The target was a zinc finger DksA/TraR C4-type domain-containing protein from Vibrio.

Target sequence: MDNSNPEMTNEMREAFRTRLIEEEIKVTNSRKAALEAANGTHEKTADQCDEASRIEDRNYHLAMADQQLLRLREIQVALKNFDDDFGYCIDCGDEINIKRLEINPAYQRCTSCEHDHSLRKKNG

Starting minibinder sequence: SLTPAQPQFLEIIEVFKESGEVDDDELESLKQNAMDAAYDFMMAKKNGTPEEIRDAEGEFILALKAFALGEEIMRAQEAAA

Folding the sequences together gives this model.
Amino acid sequence: MDNSNPEMTNEMREAFRTRLIEEEIKVTNSRKAALEAANGTHEKTADQCDEASRIEDRNYHLAMADQQLLRLREIQVALKNFDDDFGYCIDCGDEINIKRLEINPAYQRCTSCEHDHSLRKKNG
Amino acid sequence: SLTPAQPQFLEIIEVFKESGEVDDDELESLKQNAMDAAYDFMMAKKNGTPEEIRDAEGEFILALKAFALGEEIMRAQEAAA
């Protein structure tokens, strides 16, 4: 199976794999930290009695943890399929532009198919 | 350390300088990368070692530069219509 775009080398391909692995670790740790912050384990400044502020902070961290979970799922799918499918659109099979993969190596679809899929951040 | 992401953002900047093109999905991803890096920097300032803070700050600065370049390219594309 030819994994090349006109400009993708084996060295670039392995760099994308390494990047996905490292990002998986980083996002996992970031989500763990966000969930901890949502539980109120970190002390704020002196105004600990402001319940509305605590609730807003908790909700913010939970929303970030949800976004990080979506990102983590994208990375995990890309890693699961990496050896067979990296660089090719899962819908049409065409090569994904290397520029798109540089921005987000977890992209599974080319530009056209991503447009058709809608809500790509949510549905992956 | 968290440094592996910094070379990646440098590569993004170089690729966009060469191509001179960006689409809406790509720009949104650059924005999301910058927002994620900002969050990580904020959390590193609260919980991290000095090295983790410096690494997260460096990553955030590069992610912002990549997003700003993407915005500049998008505006240039729209102006060329």

All structures and outcomes described here were predicted by computation, and none was tested by experiment.

The first design made the change E11K in helix 1 of the binder, where Glu11 lay against the target's Glu102. It ranked higher than the starting sequence and became the template, the design on which further changes were made. Lys11 still rested on Glu102, and the gain probably came from no longer holding two negative charges together.

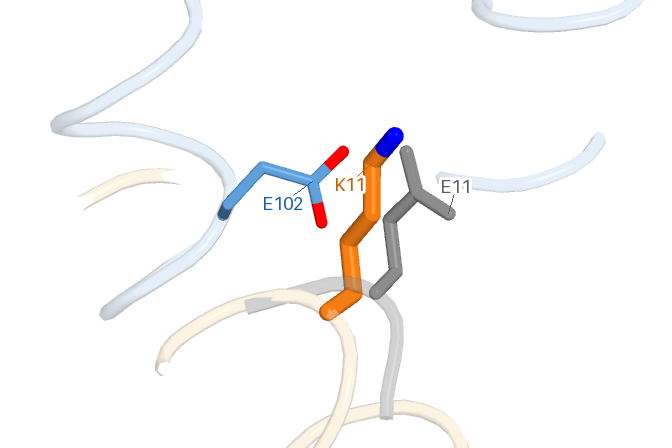
E11K beside target Glu102, with the old side chain in gray, the new one in orange and the target's residues in blue. The close-ups each come from a single predicted structure, whose polar contacts are dashed; the text follows the consensus of the predictions, so the two can differ.

In helix 2, Glu26 formed salt bridges with the target's Lys99 and Arg100 and also touched its Ile103. The change E26R was strongly disfavored by the calculation, and the binder could no longer be placed reliably. A long, positively charged side chain was probably repelled by the two basic target residues.

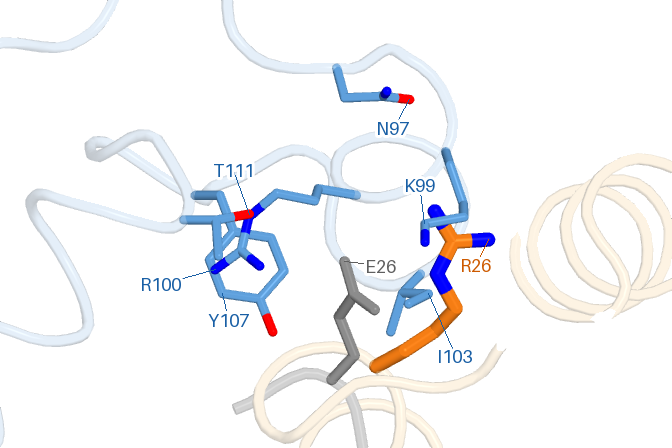
E26R laid onto the template's pose, with target Asn97, Lys99, Arg100, Ile103, Tyr107 and Thr111.

V15N put an amide in helix 1, where the valine had leaned on the target's Lys99. Predicted binding was greatly reduced, and no dependable arrangement of the complex emerged. Lysine has a hydrocarbon stem beneath its charged tip, which may have made valine a better neighbor than the polar asparagine.

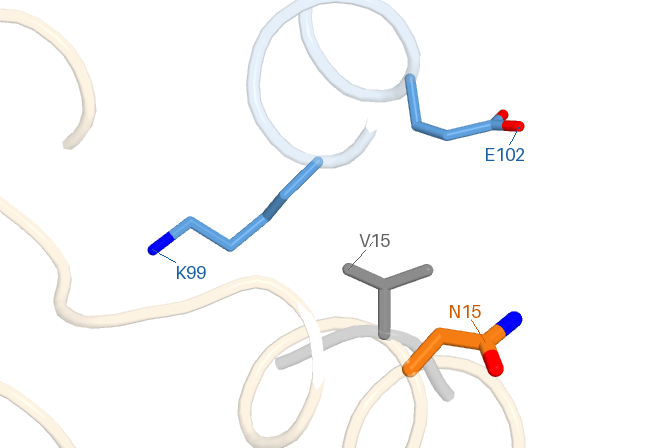
V15N laid onto the template's pose, with target Lys99 and Glu102.

Leu30 of helix 2, in contact with the target's Ile103, was exchanged for tyrosine in L30Y. This design ranked far lower than the template. The binder adopted a different pose, in which Tyr30 had no consistent partner on the target. The larger, hydroxyl-bearing ring presumably did not fit where the two aliphatic side chains had met.

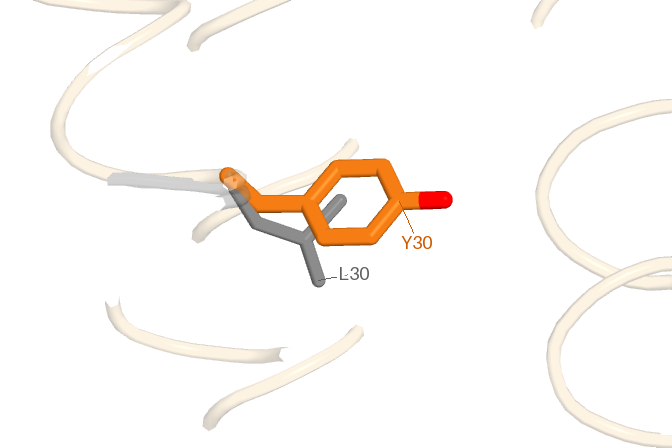
L30Y with the template binder laid onto the new pose, where no target residue is near enough to be drawn.

D23W altered the loop between helices 1 and 2, where Asp23 made a salt bridge to target Arg100 and a hydrogen bond to target Thr111. The calculation disfavored it heavily, and it was dropped. With no trustworthy pose, new contacts could not be assigned, but the bulky indole may have been hard to accommodate at this polar site.

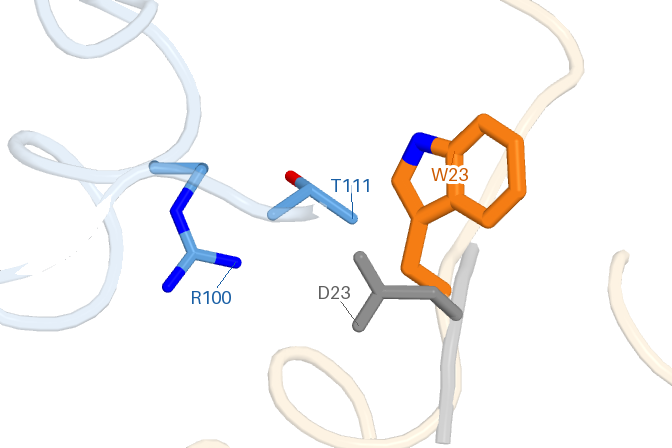
D23W with target Arg100 and Thr111.

The next design carried F16L, at a helix 1 position whose ring lay against the target's Lys99 and Ile103. Predicted binding was improved, and E11K/F16L became the template. Leu16 only grazed Ile103. Nearby, binder Glu26 gained contact with target Tyr107 and stopped packing against Arg100, though their salt bridge remained, while binder Ile12 lost touch with target Glu102. The smaller side chain may have let the helices settle differently, but the contacts offered no clear explanation.

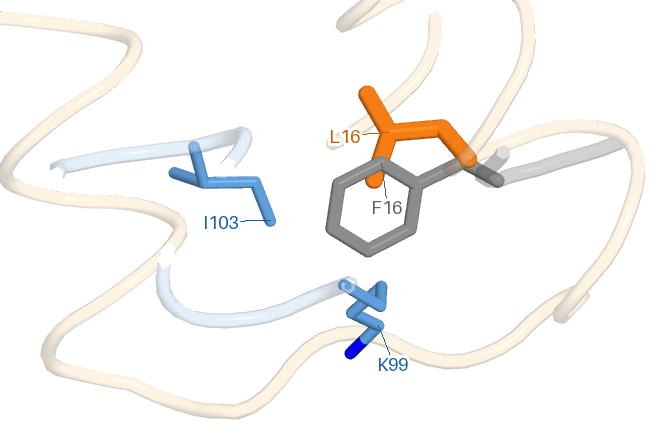
F16L with target Lys99 and Ile103.

Farther along helix 2, Asp36 made only glancing contact with Met64 and Gln67 on a target helix. D36F was favored by the calculation, making E11K/F16L/D36F the template. The phenyl ring lay across the target's Met64, Gln67, Gln68 and Arg71. Methionine and the carbon stems of these polar residues probably offered a surface better suited to a hydrophobic group than to a short carboxylate.

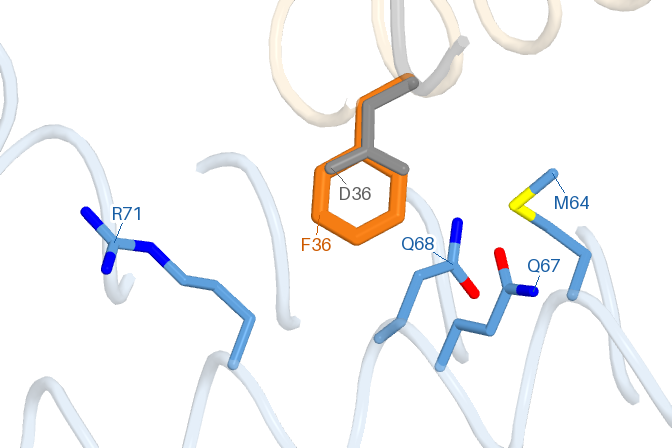
D36F with target Met64, Gln67, Gln68 and Arg71.

E59D shortened the helix 3 side chain that formed a salt bridge with the target's Lys26. Predicted binding was essentially unchanged, so the template was kept. Aspartate made the same salt bridge, suggesting that the flexible lysine could reach an acid of either length.

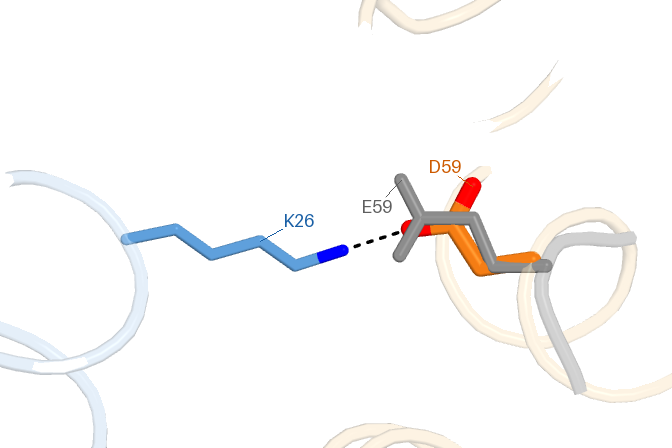
E59D with target Lys26.

E26M returned to Glu26, which in this template paired with the target's Lys99 and Arg100 and touched its Ile103 and Tyr107. The design ranked about level with the template and was not carried forward. Met26 lost the salt bridges, but lay against Arg100 and Ile103 and kept a backbone hydrogen bond to Tyr107. Binder Leu16 made fuller contact with Ile103, while binder Glu21 lost its backbone hydrogen bond to Lys99. Nonpolar contact may have made up for the ion pairs, which suggested that arginine had fared badly here more through its own charge than through loss of the acid.

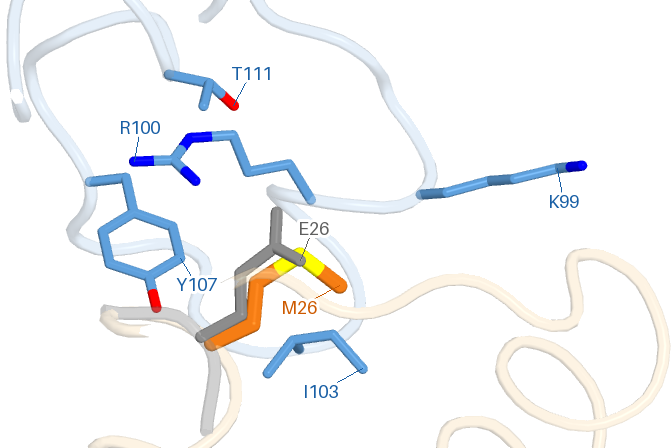
E26M with target Lys99, Arg100, Ile103, Tyr107 and Thr111.

Gln32 in helix 2 brushed the target's Gln67 and Arg71, and Q32E gave it a negative charge. The calculation neither favored nor disfavored the change, and glutamine was retained. Glu32 came near the target's Glu74, whose like charge may have offset any attraction to Arg71.

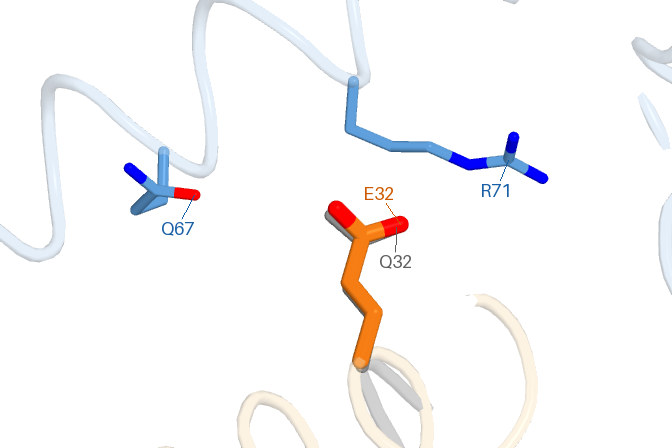
Q32E with target Gln67 and Arg71.

The change V22N fell in the binder's loop, at a valine only lightly in touch with target Lys99. It ranked lower and was set aside. Asn22 touched Lys99 just as lightly, so the contacts did not account for the loss. One possibility was that valine helped the loop hold its shape.

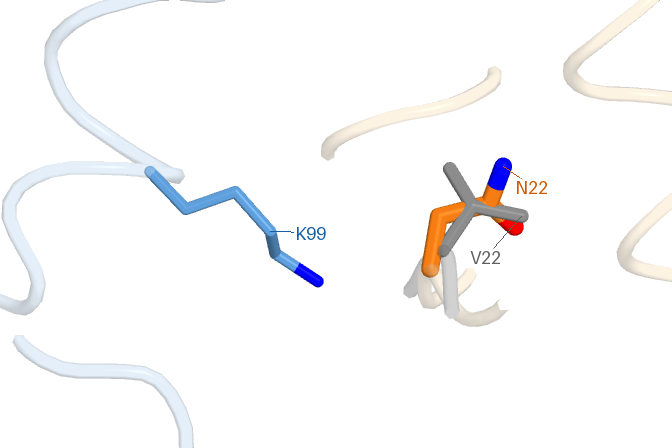
V22N with target Lys99.

Near the start of helix 2, Asp25 formed a salt bridge with target Arg100 and a backbone hydrogen bond with target Tyr107, while lying against that tyrosine and the target's acidic Glu114. With D25S, predicted binding stayed about the same, as did the template. Serine kept the backbone bond and made a hydrogen bond to Arg100. Relief from repulsion by Glu114 may have balanced the lost ion pair.

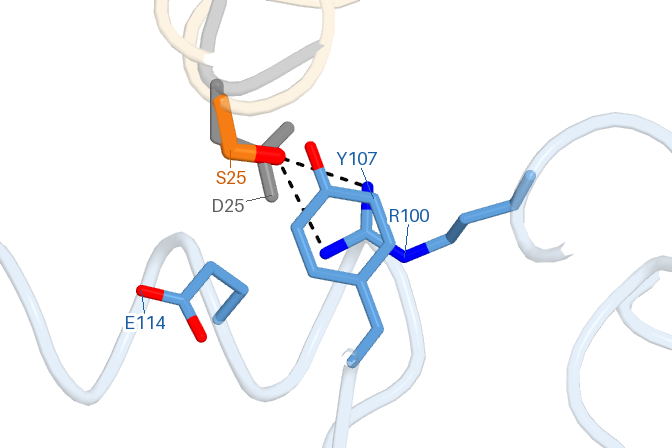
D25S with target Arg100, Tyr107 and Glu114.

M43E replaced a helix 2 methionine that rested on the target's Ala33. The ranking hardly moved, and the change was not kept. Glu43 skimmed target Ala37 and His61, and the binder's Met42 lost contact with target Tyr60. These two methionine contacts therefore seemed to contribute little.

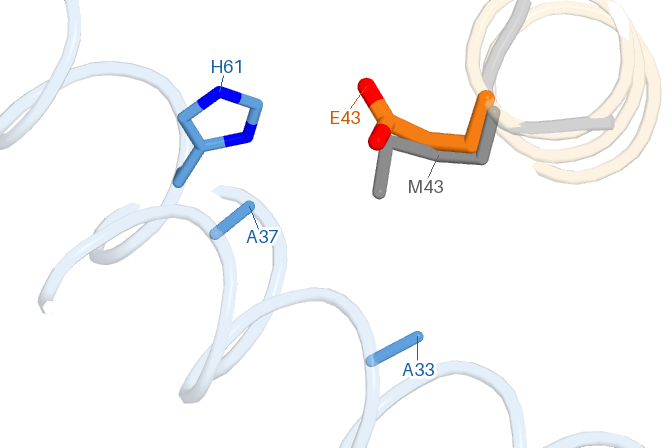
M43E with target Ala33, Ala37 and His61.

In E59A, the helix 3 glutamate paired with target Lys26 was cut back to alanine. The calculation showed no real preference, and glutamate stayed. Ala59 made no persistent contact with the target, implying that the salt bridge was dispensable, as ion pairs exposed to water often are.

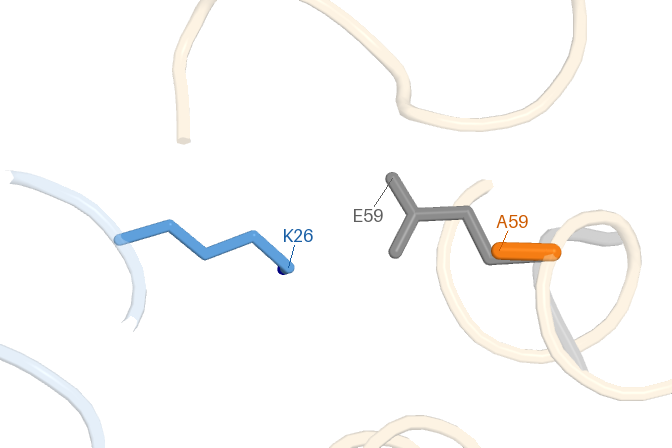
E59A with target Lys26.

K11N placed a neutral amide where the binder's Lys11 lay on target Glu102. This design ranked alongside the template without replacing it. Asn11 scarcely reached Glu102, and binder Asp23 lost its salt bridge to target Arg100. The result supported the idea that E11K had helped mainly by removing an acid, with no need for a positive charge.

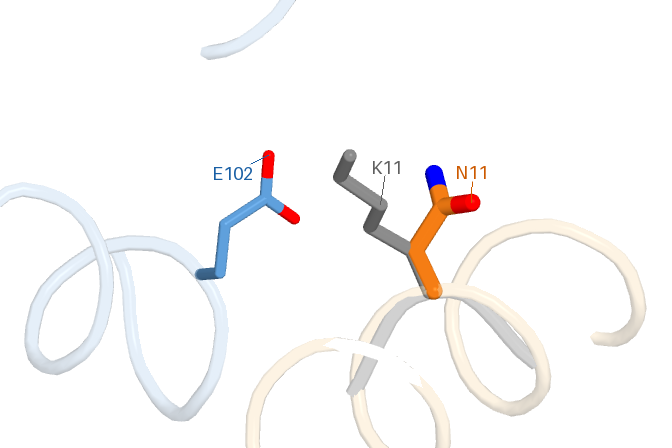
K11N with target Glu102.

D23H introduced an imidazole at the loop aspartate, which paired with target Arg100 and both touched and hydrogen-bonded to target Thr111. Predicted binding was effectively unchanged, and aspartate was retained. His23 lay against Thr111 with neither polar interaction. Since those bonds could be spared, tryptophan's size or greasiness became the likelier cause of its poor showing.

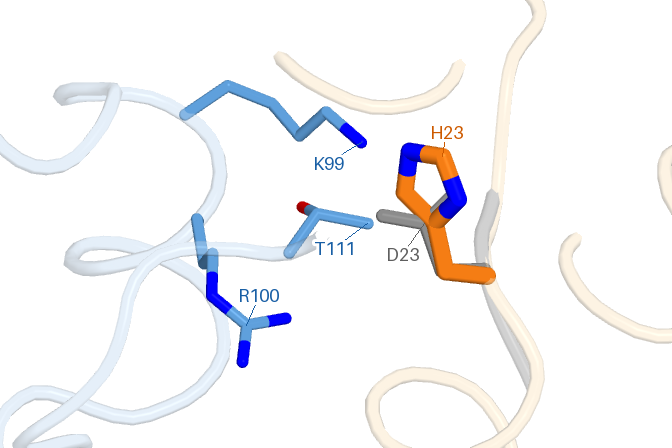
D23H with target Lys99, Arg100 and Thr111.

F36L exchanged the helix 2 ring spanning the target's Met64, Gln67, Gln68 and Arg71 for a smaller, branched side chain. The two designs ranked about equally, and the template stood. Leu36 kept only the contact with Arg71, so replacing aspartate with a hydrophobic residue had apparently mattered more than covering the whole patch.

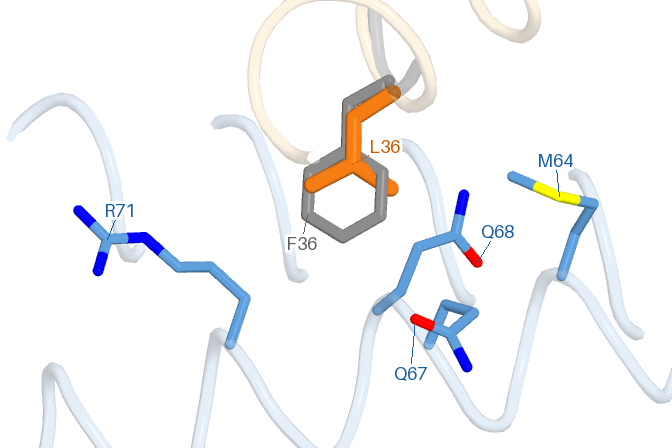
F36L with target Met64, Gln67, Gln68 and Arg71.

The best design overall was E11K/F16L/D36F, which ranked far higher than the starting minibinder and had a confidently predicted interface.

Final sequence: SLTPAQPQFLKIIEVLKESGEVDDDELESLKQNAMFAAYDFMMAKKNGTPEEIRDAEGEFILALKAFALGEEIMRAQEAAA

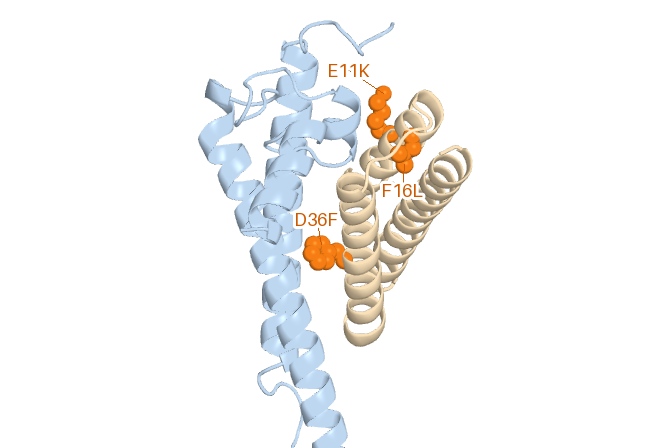
The whole final complex, with the target in pale blue, the binder in pale orange and the side chains of E11K/F16L/D36F as orange spheres.

The predictions favored a binder that engaged two regions of this target. Around the target's Lys99, Arg100, Glu102 and Ile103, they preferred modest aliphatic side chains on the binder: valine over asparagine at 15 and 22, and leucine over the aromatic residues tried at 16 and 30. Binder position 11, facing Glu102, did better with a basic or neutral residue than with an acid. The binder's Asp23, Asp25 and Glu26 gathered around Arg100, yet each could be exchanged singly, for histidine, serine and methionine respectively. The changes to avoid there were tryptophan at 23 and a positive charge at 26.

On the target's helical surface from Met64 to Arg71, the predictions favored a hydrophobic side chain at binder position 36, either phenylalanine or leucine. Binder Tyr39 lay against the target's Ala34, Tyr60, His61 and Met64, but was never varied, so its contribution remained unknown. Binder positions 32, 43 and 59 tolerated the changes tried. Overall, predicted binding depended more on well-fitted nonpolar side chains, and on avoiding like charges at 11 and 26, than on any single salt bridge.